Researcher: The target is cell division protein ZapA from Bacteroidia: MDIKNEELRDVCVEALDCLNKPGNGAYDELKSKLEYVIGSYNYDKNPVGLFEIGHLALAALEEISADKPRKVKKVLLKNLKESLLQKVEA

The starting nanobody, numbered sequentially along its chain, is: QLQLVESGGGLVQAGGSMRLSCAASGSITGYIVGWHRQAPGKQRELVAAILGDVTRYDDSVKGRFTISRDNTKNTVYLQMNSLKVEDTAVYYCARGVSLGEDGFDYWGQGTQVTVSS

Structure prediction before any mutation:
Amino acid sequence: MDIKNEELRDVCVEALDCLNKPGNGAYDELKSKLEYVIGSYNYDKNPVGLFEIGHLALAALEEISADKPRKVKKVLLKNLKESLLQKVEA
Amino acid sequence: QLQLVESGGGLVQAGGSMRLSCAASGSITGYIVGWHRQAPGKQRELVAAILGDVTRYDDSVKGRFTISRDNTKNTVYLQMNSLKVEDTAVYYCARGVSLGEDGFDYWGQGTQVTVSS
């Protein structure tokens, strides 16, 4: 078990929870992709989708934060960036 | 098609400083930009990476190198201080989604840095 991949999965769940708040209907396709890659990771522990869709989630959360900063916690943005910017071991 | 162009390399004496620039032809917002280097006869290695305001460094350069970005210019910089002869390499910038082996999908042509004793 890769603890850093588990951390990335957990922060992706938090990002999804944030996107599920009212007013974020423009992100429905992204929400569906996040649900899929979280489920896929939970099943086979392959983190590739988490990295790919995690970057899309980061972009969306930063867009929301630029418009309405109170809708996105700064710590979520920081944790997502740190998890995405981790060294991946084979 | 995103293009990355490195500049700023050259010859410098040990103990000196140099700043590398990586100009992107399009937006790099939301992606990792990494500086890599390859010394003669060695494998390419990640030196520093940036995603937004978060950075990571190889242990061999911590405290000496600083990666930064200017989003208005689509440019990422590598400030190199206290240079050592072992820092001699071709330096490449790259963009990607992870630090893993296949995580970088666009690469620059490289710029030579030579540190003389």

Modeller: All structures and outcomes here are computed predictions, plausible but unconfirmed by measurement.

Researcher: The binder's I50, in CDR2, grazes target L85. Does I50P undermine what the starting design does well?

Modeller: Yes, predicted binding suffers badly, and no reliable pose emerges. Proline probably distorts the backbone leading into CDR2.

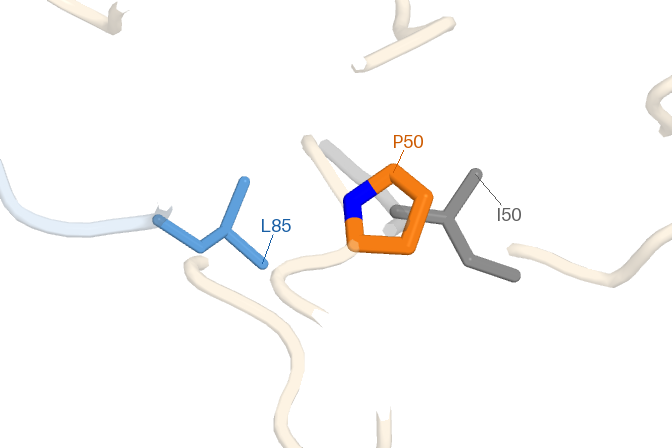
I50P is overlaid on the parent's pose, with the old side chain gray, the new one orange and target L85 blue. These views use one predicted model apiece and draw its polar contacts as dashes; the discussion ignores those that don't recur across predictions.

Researcher: The binder's I32, in CDR1, rests against target H55 and L85. Should we consider I32Q a downgrade?

Modeller: Yes, a steep predicted downgrade, with the binder's placement uncertain. Polar glutamine likely suits this greasy contact poorly.

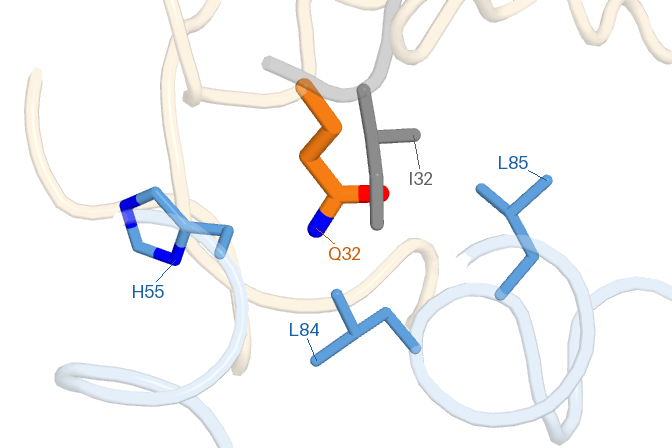
I32Q is shown with target H55, L84 and L85.

Researcher: The binder's Y31, in CDR1, only brushes target H55. Is Y31V better, worse or the same for binding?

Modeller: Better, by prediction, so this mutant becomes the parent. Valine also just brushes H55, so the contacts don't explain the gain.

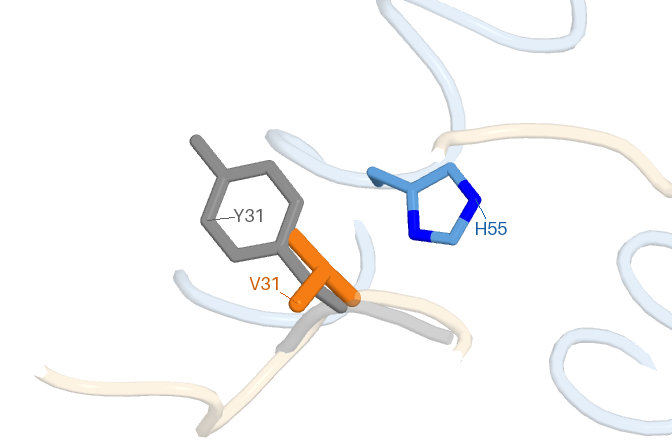
Y31V is shown with target H55.

Researcher: In CDR3, L99 lies against target L85, Q86 and K87. Does L99W undermine the parent's fit?

Modeller: Yes, severely in the model, which finds no convincing pose. Tryptophan's double ring may be too bulky here.

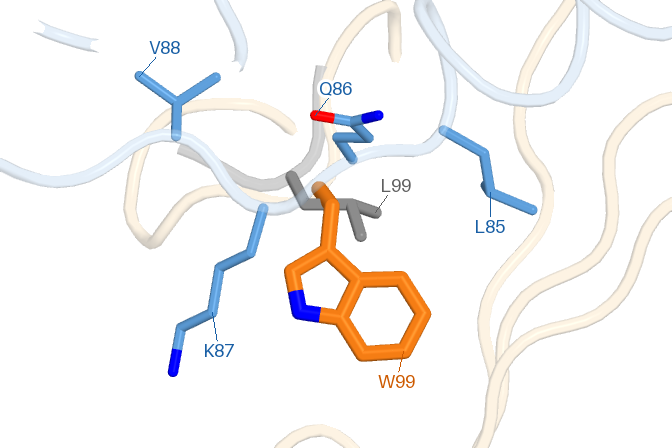
L99W is shown with target L85 through V88.

Researcher: Back at the binder's I32, against target H55 and L85, would I32W be a step down?

Modeller: Yes, a long step down is predicted, with no dependable pose. Tryptophan is hydrophobic too, so size and shape probably matter alongside greasiness.

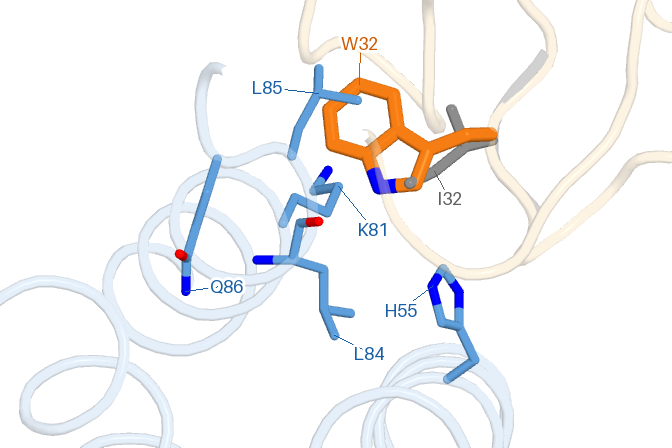
I32W is overlaid on the parent's pose near target H55, L84 and L85.

Researcher: A49, in CDR2, scarcely reaches target L85. Is A49Y better, worse or the same?

Modeller: Far worse, as computed, and the binder cannot be placed with confidence. A tyrosine ring may crowd a space that fits alanine.

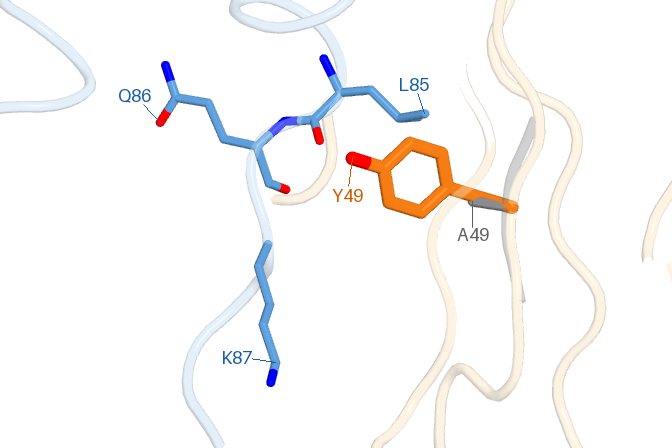
A49Y is overlaid on the parent's pose near target L85, Q86 and K87.

Researcher: Does the milder swap I50L, where the binder grazes target L85, undermine the parent?

Modeller: Yes, predicted binding falls sharply, leaving no trustworthy pose. So faint a contact doesn't explain that. Since proline and leucine both fare badly, isoleucine's particular shape may support CDR2.

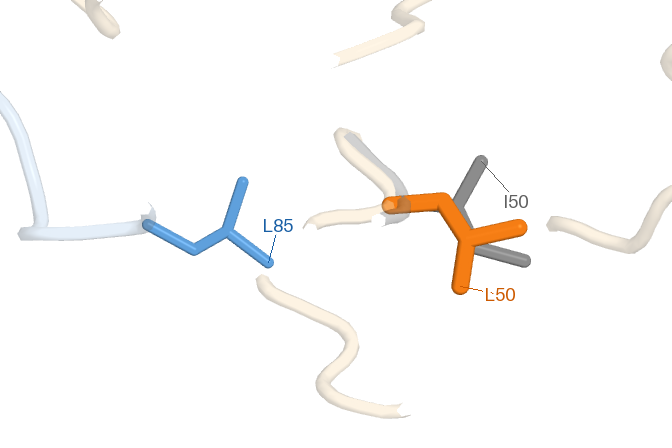
I50L is overlaid on the parent's pose beside target L85.

Researcher: L51, in CDR2, nestles among target H55, L58, K81, L84 and L85. Is L51K a downgrade?

Modeller: Yes, a major one in the prediction, with no settled pose. Lysine would likely bury a charge among leucines, close to the target's already positive K81.

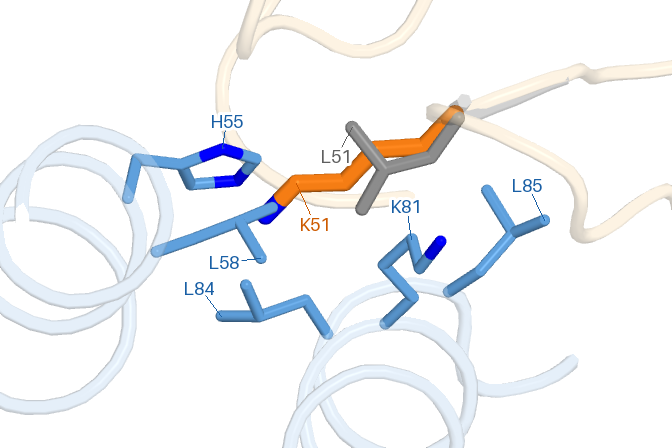
L51K is overlaid on the parent's pose among target H55, L58, K81, L84 and L85.

Researcher: V97, in CDR3, touches target H55 and hydrogen-bonds to it through its own backbone. Is V97N better, worse or the same?

Modeller: About the same predicted binding, so the parent stays. Asparagine keeps both interactions, probably because a backbone bond depends little on the side chain.

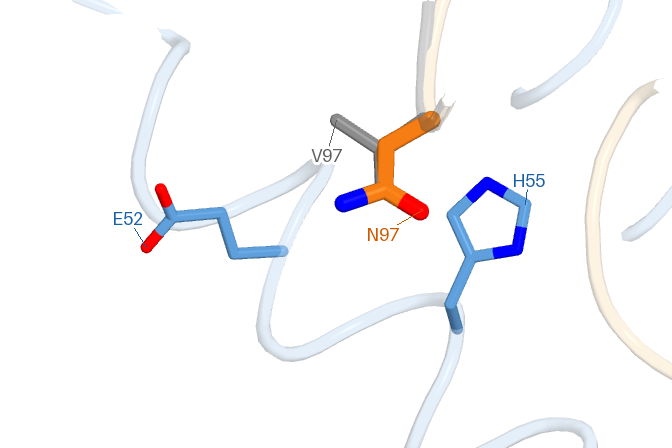
V97N is shown with target E52 and H55.

Researcher: S98, in CDR3, sits against target F51. Does S98T undermine the parent?

Modeller: Yes, modelled binding weakens. Threonine keeps F51 and adds target V88, but the binder's R56 loses contact with target K87. The extra methyl may nudge the interface out of its preferred fit.

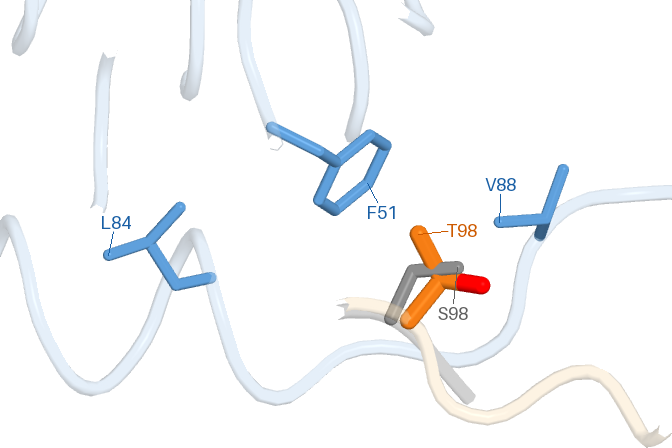
S98T is shown with target F51, L84 and V88.

Researcher: G30, in CDR1, hydrogen-bonds through its backbone to target H55. Should G30H count as a downgrade?

Modeller: No, a predicted upgrade, and it joins Y31V in the parent. Histidine keeps the backbone bond, lies against target A59 and E62, and hydrogen-bonds to E62. Covering helix surface that glycine cannot reach likely helps.

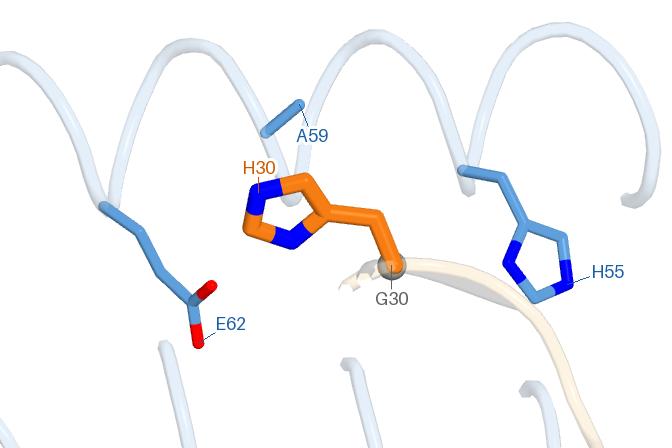
G30H is shown with target H55, A59 and E62.

Researcher: The binder's L99 now rests only on target L85. Is L99D better, worse or the same?

Modeller: Worse, in the model. Aspartate keeps L85, touches target Q86 and K87, and hydrogen-bonds to their backbone. Those bonds may not repay the cost of stripping water from a charge and giving up leucine's hydrophobic surface.

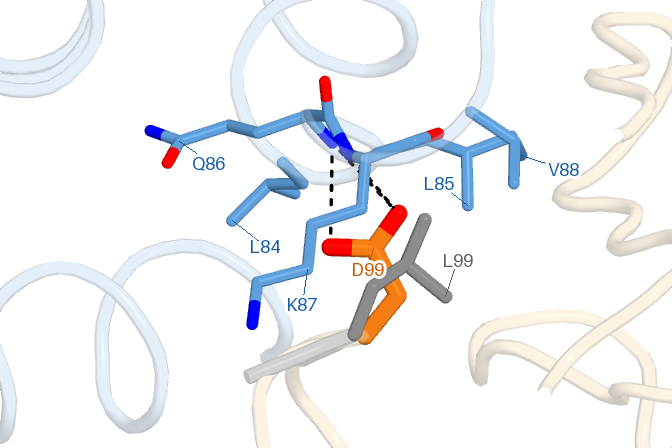
L99D is shown with target L84 through V88.

Researcher: The binder's H30 meets target H55, A59 and E62. Does H30I undermine that arrangement?

Modeller: Yes, expected binding drops. Isoleucine retains the backbone bond to H55 and the contact with A59, but loses E62 entirely. That acidic residue probably prefers histidine's polar ring.

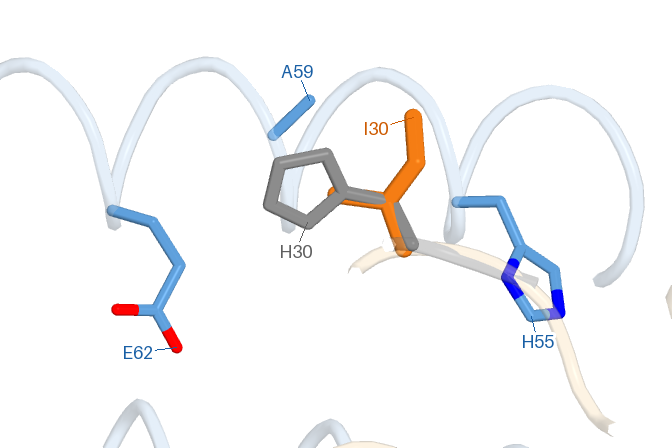
H30I is shown with target H55, A59 and E62.

Researcher: The binder's V31 just skims target H55. Is restoring tyrosine with V31Y a downgrade?

Modeller: No, a computed upgrade, and the new parent. Tyrosine now settles against H55, although the binder's H30 loses its hydrogen bond to target E62. Valine was preferred beside G30, so histidine next door may position the ring more usefully.

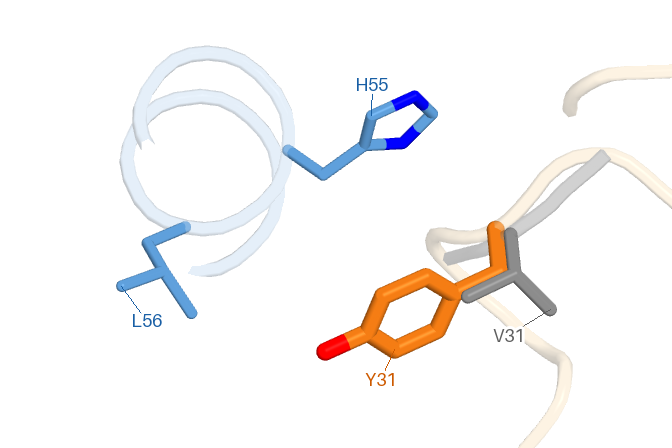
V31Y is shown with target H55 and L56.

Researcher: In this parent, L99 still leans on target L85. Is L99D better, worse or the same here?

Modeller: Far worse, by prediction. Aspartate makes the same contacts and bonds as before, while the binder's Y31 loses its packing against target H55. That loss may compound the cost of the charge.

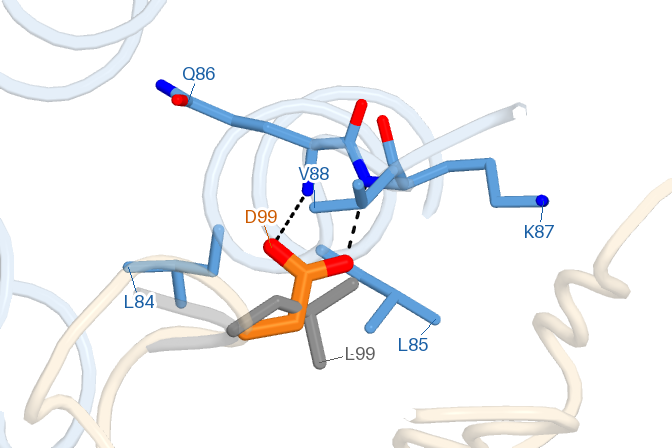
L99D is shown in this parent with target L84 through V88.

Researcher: Does S98A, where the binder meets target F51, undermine the parent?

Modeller: No, it keeps pace in the model, and the parent stays. Alanine still touches F51, and the binder's L99 picks up target K87. Serine's hydroxyl seems dispensable, provided the residue stays small.

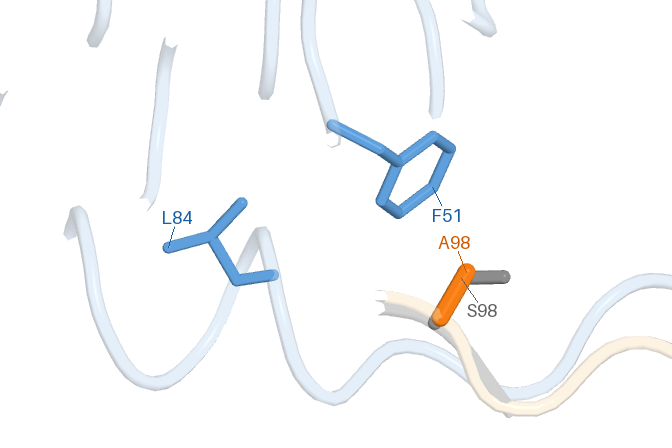
S98A is shown with target F51 and L84.

Researcher: V54, in CDR2, contacts target K81, E82 and L85. Should we call V54H a downgrade?

Modeller: Yes, a large predicted one. Histidine keeps K81 and E82 and reaches target K78, but leaves L85, while the binder's L99 gains target K87. Losing the hydrophobic contact with L85 likely outweighs these additions.

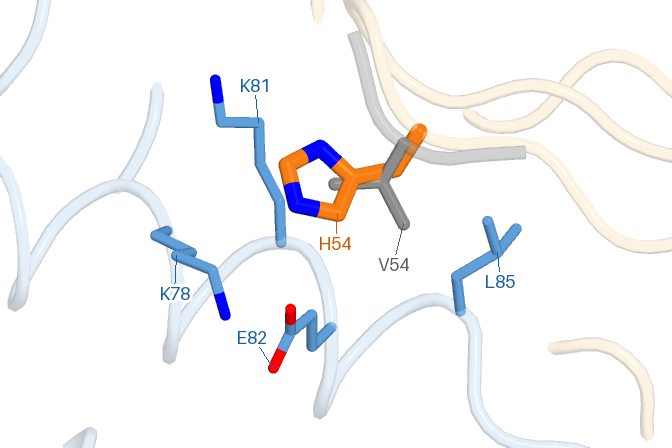
V54H is shown with target K78, K81, E82 and L85.

Researcher: Which design comes out best overall?

Modeller: The one carrying only G30H, since Y31V is reversed. It has a confidently modelled interface and is predicted to bind far better than the start: QLQLVESGGGLVQAGGSMRLSCAASGSITHYIVGWHRQAPGKQRELVAAILGDVTRYDDSVKGRFTISRDNTKNTVYLQMNSLKVEDTAVYYCARGVSLGEDGFDYWGQGTQVTVSS

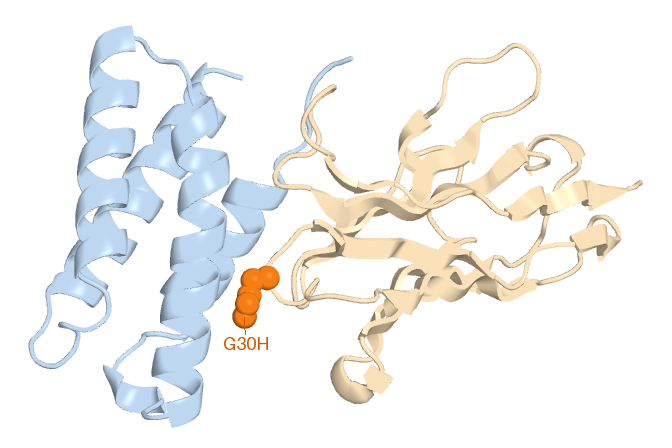
The final complex shows the target in pale blue and the binder in pale orange, with the G30H side chain as orange spheres.

Researcher: What does this target want from a binder?

Modeller: The predictions favor medium-sized aliphatic side chains against the helical patch around target H55 and L85, supplied by binder I32, L51, V54 and L99. They also favor keeping binder A49 and I50, although these hardly reach the target.

In CDR1, they favor histidine at 30, reaching target A59 and E62, and alongside it tyrosine at 31, against target H55. The backbones of binder positions 30 and 97 hydrogen-bond to H55. Position 97 accepts valine or asparagine, while 98 prefers small serine or alanine over threonine. Binder D53 forms a salt bridge with target K81, and binder R56 hydrogen-bonds to the backbone of target L85, though no swap tests either.

The predictions argue against proline at binder position 50, and against charges, polar groups or bulky rings in place of the aliphatic residues around target L85, even where such swaps add contacts.